Biochemist: The target is a glycosyltransferase from Bacteroidota, possibly a single domain of it: MILVLLGTFVTDFKRPLVEIERLCEEGIITEEVIVQSGYTVFNEARHLTLRAFISPVEMAELHRRARVVITHAGAGSVTNAIKAEKKVIAIPRLAKYGEHVDDHQLEILHELAALNYILPWHDHVPLEEVLTKLDNFEPRSFIPGRSNMINYLINYVDSL

The starting design is a 64-residue minibinder: QSAEKLKRLLREFAIFYPFSDDDDDDDDDDDEDLELFRSLMRRVRAYLRRNGEKSFKYFSFSFQ

Backbone model:
Amino acid sequence: MILVLLGTFVTDFKRPLVEIERLCEEGIITEEVIVQSGYTVFNEARHLTLRAFISPVEMAELHRRARVVITHAGAGSVTNAIKAEKKVIAIPRLAKYGEHVDDHQLEILHELAALNYILPWHDHVPLEEVLTKLDNFEPRSFIPGRSNMINYLINYVDSL
Amino acid sequence: QSAEKLKRLLREFAIFYPFSDDDDDDDDDDDEDLELFRSLMRRVRAYLRRNGEKSFKYFSFSFQ
């Protein structure tokens, strides 16, 4: 199952859904696709299950079922999928498309891709190109626990 | 070089473990974690000042 997270920001974000639906129609994607759509309307969906809002309990179950998570580049959505040990494809909401008030999600995308946590889905890149990289993608593991990461950083600074 | 790696690690921390997330109803206000973080930031500020860095607030900006 593919889990798609558009987040709950109030503006439309159907741009990734257009590409996902196309690959379903072409038979490249043949598995179940479940979408947290938020405020996004996509009436063209024939192969996607759109759910506007998903409870925290059900969201945790969907993360467990997911083979891959395709998500907007919101820090919460991306980090939750990484913490669930899923391969993540992240696509930023962009101001030029009216998807967000600014381009702050590009900064999140850049930082997490540079650290090898996620596969970035950049503007104008076809989804099939990103999917071909998925099988060979070996994501960085995160350090569980806030105090553990703080202590790691203290030790690193003290070693300088 | 080491200053840039430190800043990158701090940005990673801010992305994964924000302290002031009002959208999260998690009441795990851990005073011990906050004191550890303050201790970290004292060390970071001292190191960056010794190495001529004028601003360390770049790694504290929100990624919301």

Structural biologist: Every structure and binding effect we discuss is a computed prediction, not a measurement.

Biochemist: In the binder's first helix, F16 rests against target T79, I82, L112, Y117 and F142. Does F16W make this a better binder?

Structural biologist: No, it is predicted to be a far worse one. Tryptophan keeps most of those neighbours and reaches target K83, but loses L112. Its larger ring probably fits this mostly hydrophobic pocket poorly. The starting design remains the incumbent, our best so far.

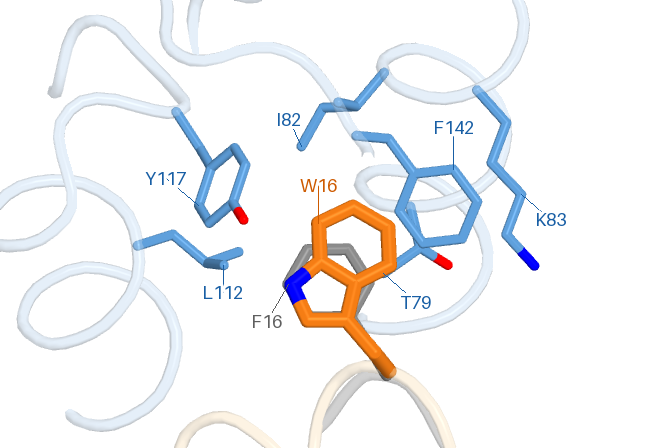
F16W, with the old side chain gray, the new one orange, and target T79, I82, K83, L112, Y117 and F142 blue. These views use one predicted model apiece and draw its polar contacts as dashes; only those that persist from model to model count as bonds in the text.

Biochemist: R45, in the binder's second helix, makes no lasting contact with the target. Does R45D improve binding?

Structural biologist: No, the prediction is roughly neutral. Aspartate doesn't engage the target either, which may be why the charge reversal is tolerated. Elsewhere, binder R8 gains a salt bridge to target E111, without evident benefit.

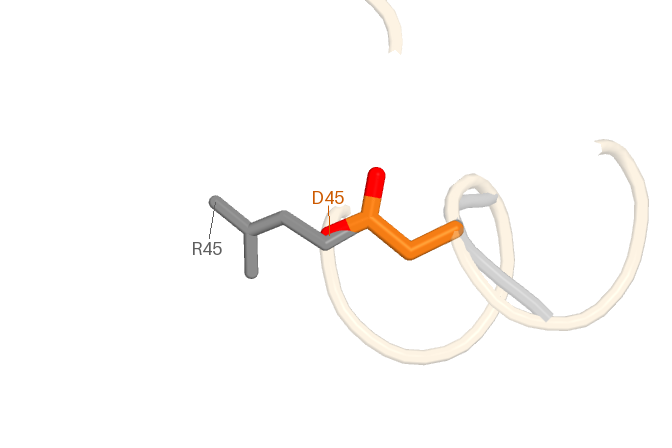
R45D, with no target residue near enough to draw.

Biochemist: Binder F13, in the first helix, sits among target R146, M149, I150 and L153. Is the F13D variant a better binder than the incumbent?

Structural biologist: No, it is computed to be a far poorer one, and it cannot be placed reliably on the target. A short, charged side chain is presumably a poor replacement for a ring covering a largely nonpolar surface.

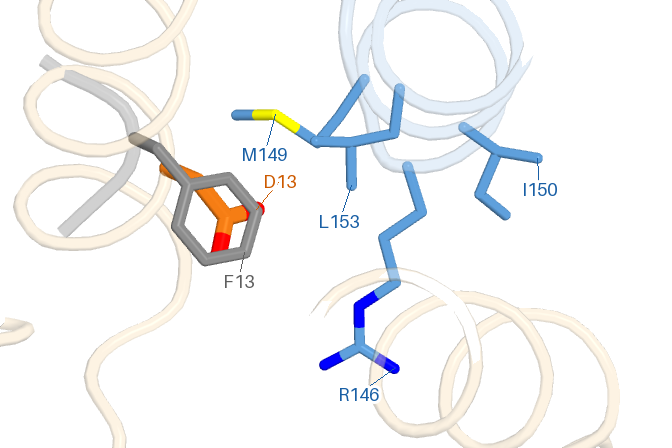
F13D, shown with target R146, M149, I150 and L153.

Biochemist: R43, in the binder's second helix, lies against target I154 and V157 and forms a salt bridge with D158. Is R43Q bad news for binding?

Structural biologist: Neither good nor bad, by the prediction. Glutamine only grazes those residues, while binder D33 picks up target S147. The salt bridge seems dispensable, perhaps because water competes well for these charges.

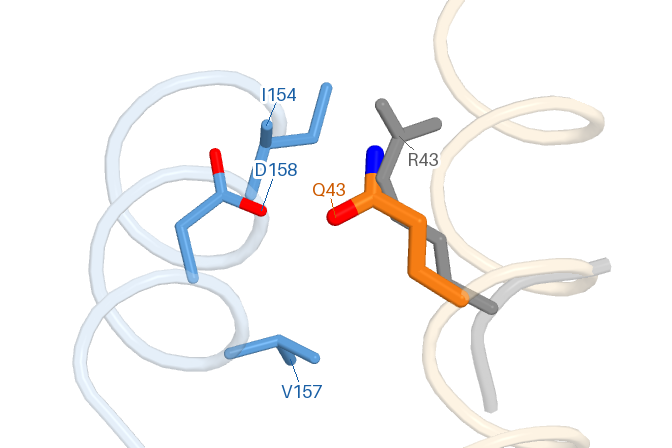
R43Q beside target I154, V157 and D158.

Biochemist: Binder L9, in the first helix, contacts target L153 and Y156. Relative to the incumbent, would L9E be expected to raise or lower binding?

Structural biologist: Lower it sharply, the prediction says. No dependable bound arrangement emerges, so I can't describe new contacts. The likely cost is pressing a carboxylate, which prefers water, against a hydrophobic face of the target's helix.

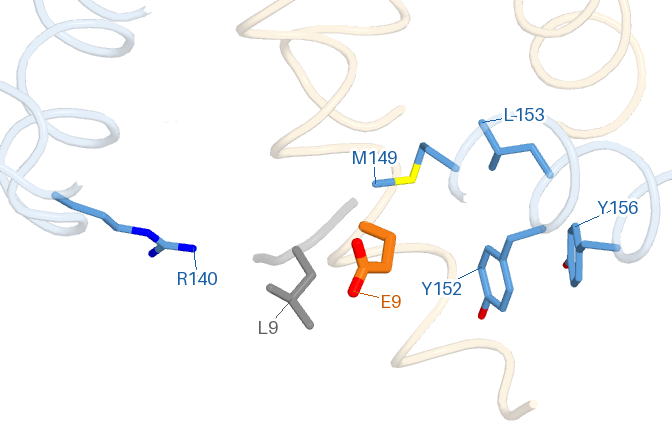
L9E, shown with target R140, M149, Y152, L153 and Y156.

Biochemist: From the binder's second helix, L40 meets target I150, L153 and I154. Could L40S weaken the interaction?

Structural biologist: Yes, it is expected to weaken it greatly. This variant's position on the target is also uncertain. Serine is small and polar, so it would probably leave a gap where leucine fills the space between nonpolar side chains.

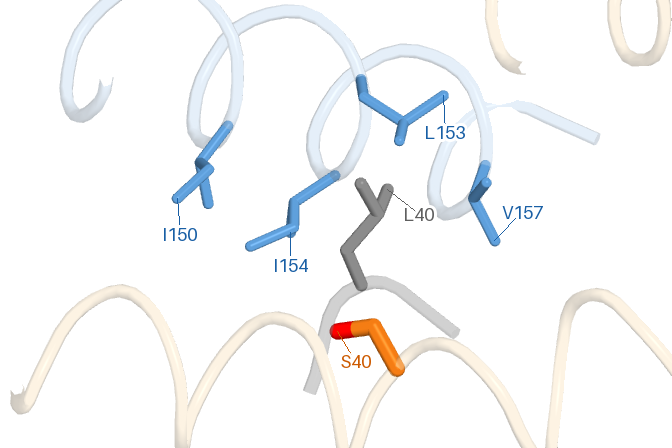
L40S, shown with target I150, L153, I154 and V157.

Biochemist: Binder D33, in the second helix, leans on target R146. Does D33L make this a better binder?

Structural biologist: No, a worse one in the model. Leucine touches target R146, S147 and I150, and binder R8 pairs with target E111, but binder F19 loses its contact with R146. An acidic residue may suit the neighbourhood of that arginine better than extra hydrophobic packing does.

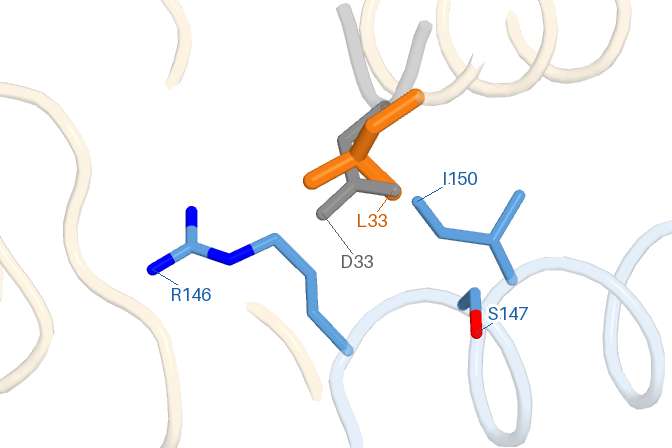
D33L beside target R146, S147 and I150.

Biochemist: R11, in the binder's first helix, lies along target E111 and forms a salt bridge with it. Does R11Q improve binding?

Structural biologist: No, it makes predicted binding worse. Glutamine still touches E111 and hydrogen-bonds to it, but the charge pairing is gone. That suggests the positive charge matters here in a way it doesn't at binder position 43.

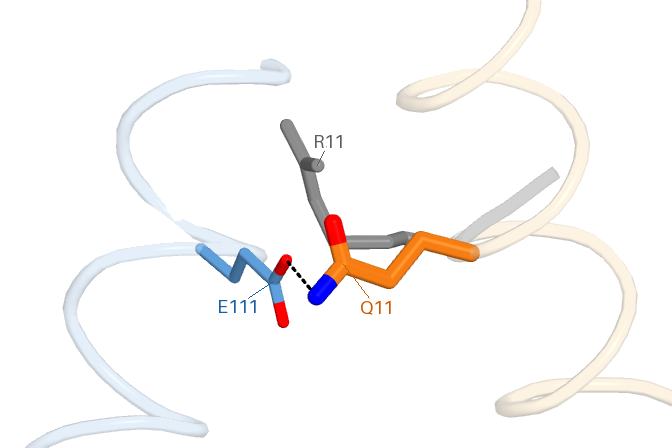
R11Q beside target E111.

Biochemist: Binder S39, in the second helix, just brushes target I154. Is the S39T variant a better binder than the incumbent?

Structural biologist: No, they're predicted to be on par. Threonine, with its extra methyl group, settles against I154, while binder R43 loses touch with target V157. The gain and loss may offset each other.

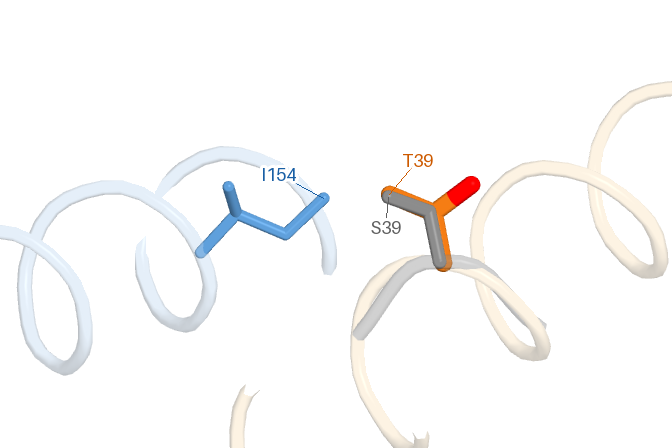
S39T beside target I154.

Biochemist: Back to binder F16, in its pocket of target T79, I82, L112, Y117 and F142. Is F16L bad news for binding?

Structural biologist: No, the prediction is good news, and this variant becomes the incumbent. Leucine keeps all those neighbours except I82. Binder D33 gains contact with target S147, and binder Y17 loses a hydrogen bond to the backbone of target G145. The contacts alone don't explain the gain, but given the tryptophan result, I infer that the pocket prefers a smaller, more adaptable hydrophobic side chain.

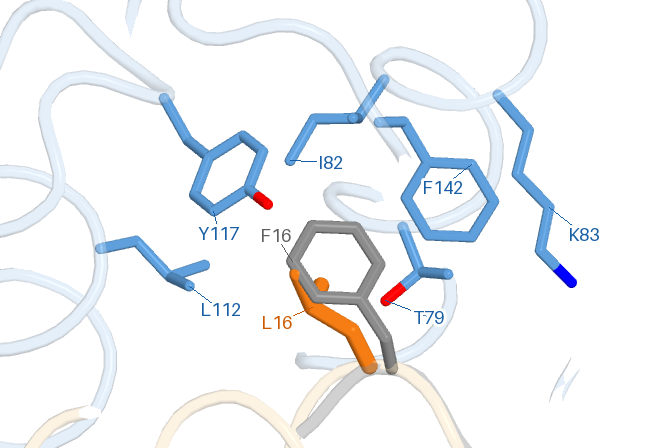
F16L among target T79, I82, K83, L112, Y117 and F142.

Biochemist: In that incumbent, E12 of the binder's first helix touches target L115 and Y117, hydrogen-bonds to Y117 and forms a salt bridge with R140. Would E12V be expected to raise or lower binding?

Structural biologist: Raise it, according to the prediction, so E12V joins F16L in the incumbent. Valine gives up the polar bonds and nestles against target E111, L112, L115 and Y117. Binder R8 also gains target A114, and binder L9 gains target L115. A compact nonpolar group probably suits these leucines, and removing a negative charge near target E111 may help.

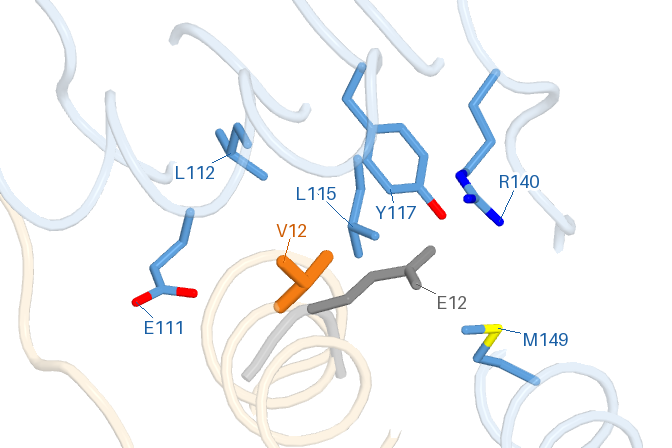
E12V among target E111, L112, L115, Y117, R140 and M149.

Biochemist: Binder E32, in the second helix, has no persistent partner on the target. Could E32R weaken the interaction?

Structural biologist: Unlikely; computed binding stays similar. Arginine finds no partner either, so the charge at this position seems to matter little.

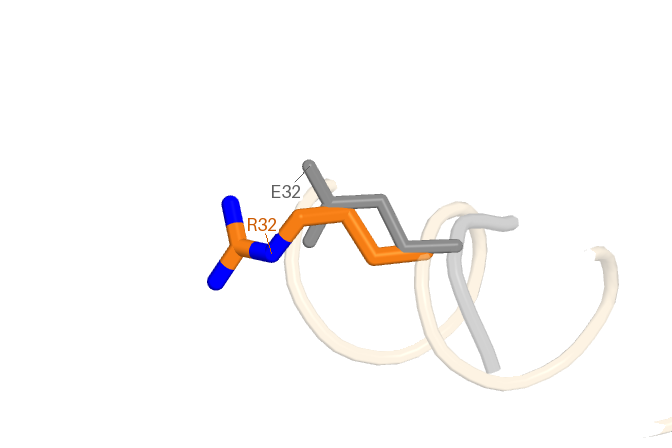
E32R, with no target residue close enough to show.

Biochemist: With both substitutions in place, binder F13 still contacts target R146, M149, I150 and L153. Does F13D make this version a better binder?

Structural biologist: No, again a far worse one by prediction. Aspartate touches target R146 and M149 and forms a salt bridge with R146, but loses I150 and L153. Contacts shift along the helix too: binder K5, L6 and L9 lose target Y156, V157 and L153 respectively, while binder Q1, L6 and R8 gain packing against target Y156, Y152 and E111. The salt bridge apparently cannot replace the ring's hydrophobic packing.

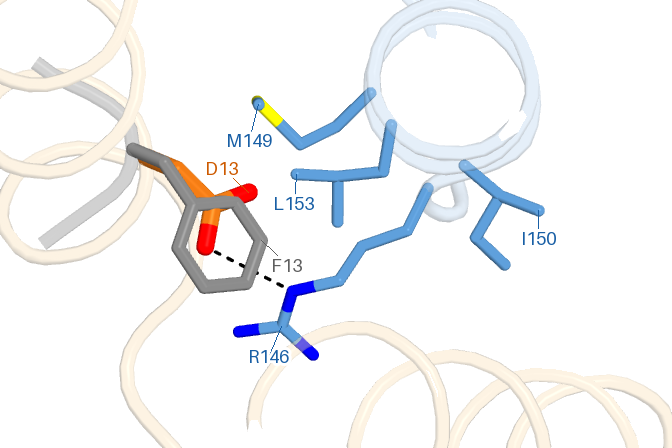
F13D in the updated binder, with target R146, M149, I150 and L153.

Biochemist: F63, in a loop at the binder's end, rests on target A75 and I108. Does F63I improve binding?

Structural biologist: No, it's roughly neutral in the model. Isoleucine keeps no stable contact with the target, which suggests that the ring contributes little in the first place.

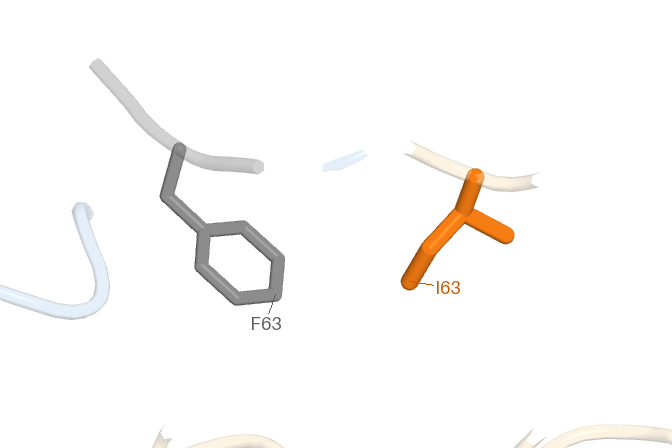
F63I, with the old binder overlaid on the new pose and no target residue near enough to draw.

Biochemist: Binder S2, at the start of the first helix, only skims target Y156 and L160. Is the S2D variant a better binder than the incumbent?

Structural biologist: No, their computed binding is on par. Aspartate makes firmer contact with L160, but that is probably too peripheral to matter.

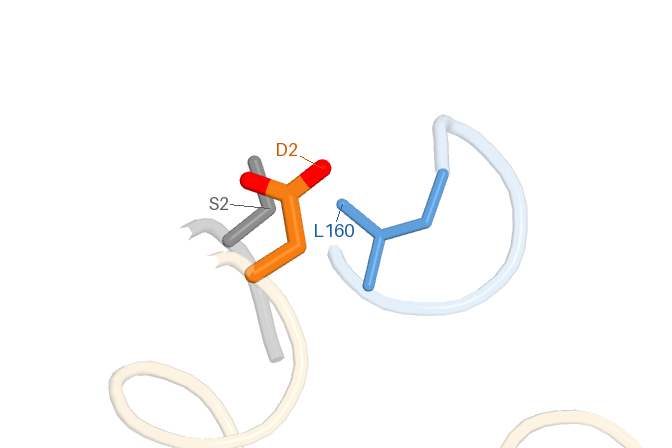
S2D beside target L160.

Biochemist: Y47, in the binder's second helix, lies against target L160. Is Y47W bad news for binding?

Structural biologist: No, it is predicted to be neither good nor bad. Tryptophan meets the same leucine, and its larger ring seems to find nothing more to cover.

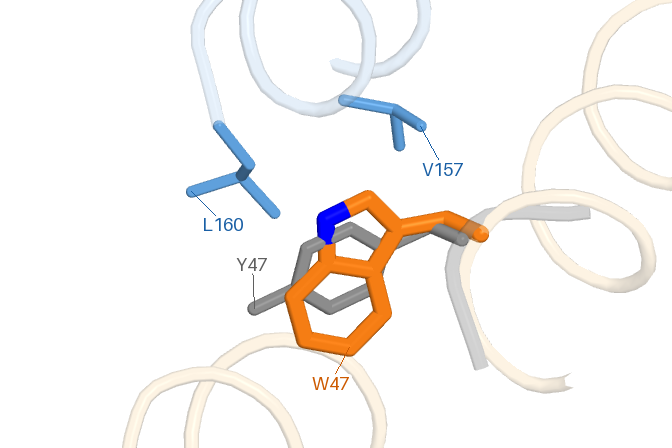
Y47W beside target V157 and L160.

Biochemist: Binder L36, also in the second helix, contacts target S147 and I150. Would L36M be expected to raise or lower binding?

Structural biologist: Neither; modelled binding is about unchanged. Methionine keeps the same partners, so a hydrophobic side chain of similar size appears to serve equally well.

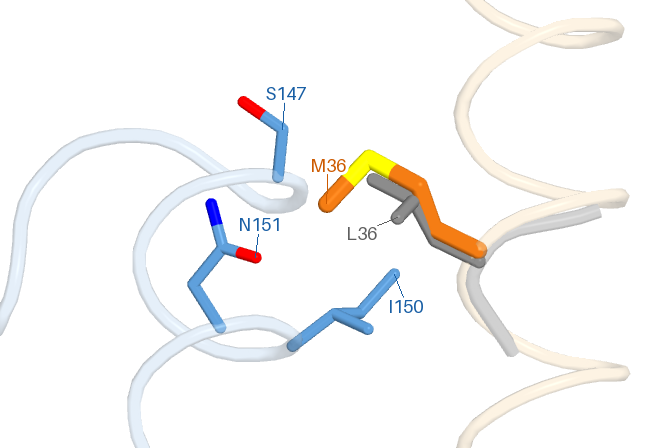
L36M beside target S147, I150 and N151.

Biochemist: K5, in the binder's first helix, touches target Y156 and sits near target R140, another positive charge. Could K5E weaken the interaction?

Structural biologist: Unlikely; it is expected to stay similar. Glutamate remains against Y156 and adds a hydrogen bond to it, and the like charges no longer meet. The contacts don't explain why this brings no gain.

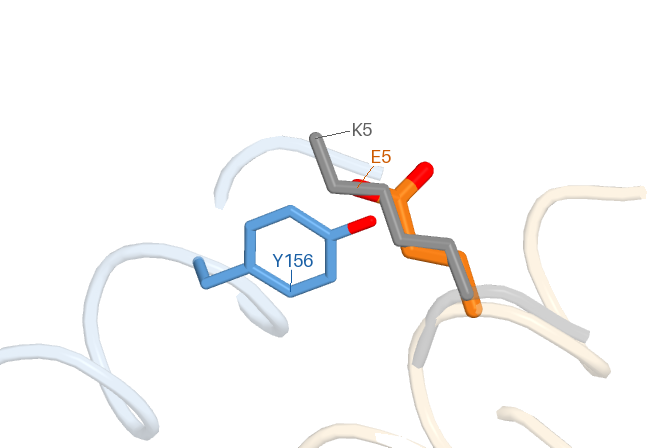
K5E beside target Y156.

Biochemist: Binder Y17, in the loop after the first helix, lies across target F142, G145, R146 and M149 and hydrogen-bonds to the backbone of I143. Does Y17E make this a better binder?

Structural biologist: No, it is predicted to be a worse one. Glutamate retains only R146 and M149, and the hydrogen bond disappears. Tyrosine probably suits this target loop because it combines a broad ring with a hydroxyl able to bond to the backbone.

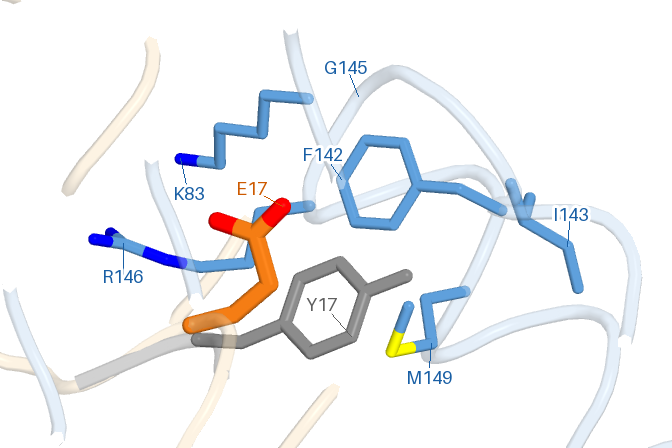
Y17E among target K83, F142, I143, G145, R146 and M149.

Biochemist: Which design comes out best overall?

Structural biologist: The incumbent carrying E12V and F16L, with no other substitution kept. It is predicted to bind better than the starting design, and its interface is modelled with confidence.

Its sequence is: QSAEKLKRLLRVFAILYPFSDDDDDDDDDDDEDLELFRSLMRRVRAYLRRNGEKSFKYFSFSFQ

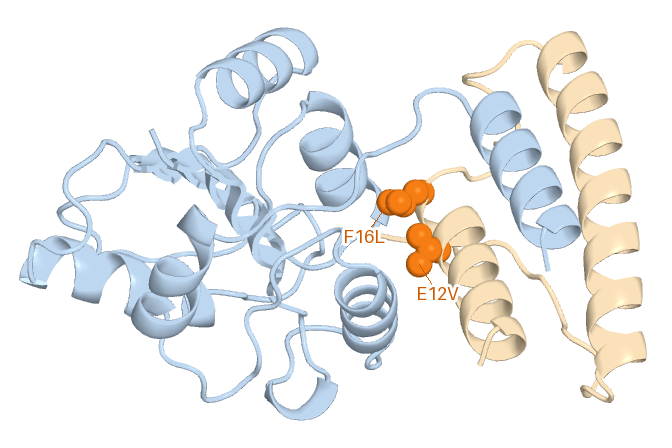
The whole final complex, with the target pale blue, the binder pale orange, and the changed side chains V12 and L16 as orange spheres.

Biochemist: So what does this target want from a binder?

Structural biologist: The predictions favor a hydrophobic core of binder L9, F13 and L40, covering the target helix that bears M149, I150, L153, I154 and Y156. Beside it, they favor modest nonpolar side chains: valine at binder position 12, against target L112, L115 and Y117, and leucine at 16, against target T79, L112, Y117 and F142. Around the core, they prefer binder Y17 along the target loop at I143, a positive charge at binder 11 facing target E111, and aspartate over leucine at binder 33, next to target R146.

Binder positions 2, 5, 32, 36, 39, 43, 45, 47 and 63 each tolerate the one substitution tried, without predicted gain. The choices to avoid, on these predictions, are an acidic residue at binder 9, 13 or 17, a small polar one at 40, and a ring as bulky as tryptophan at 16.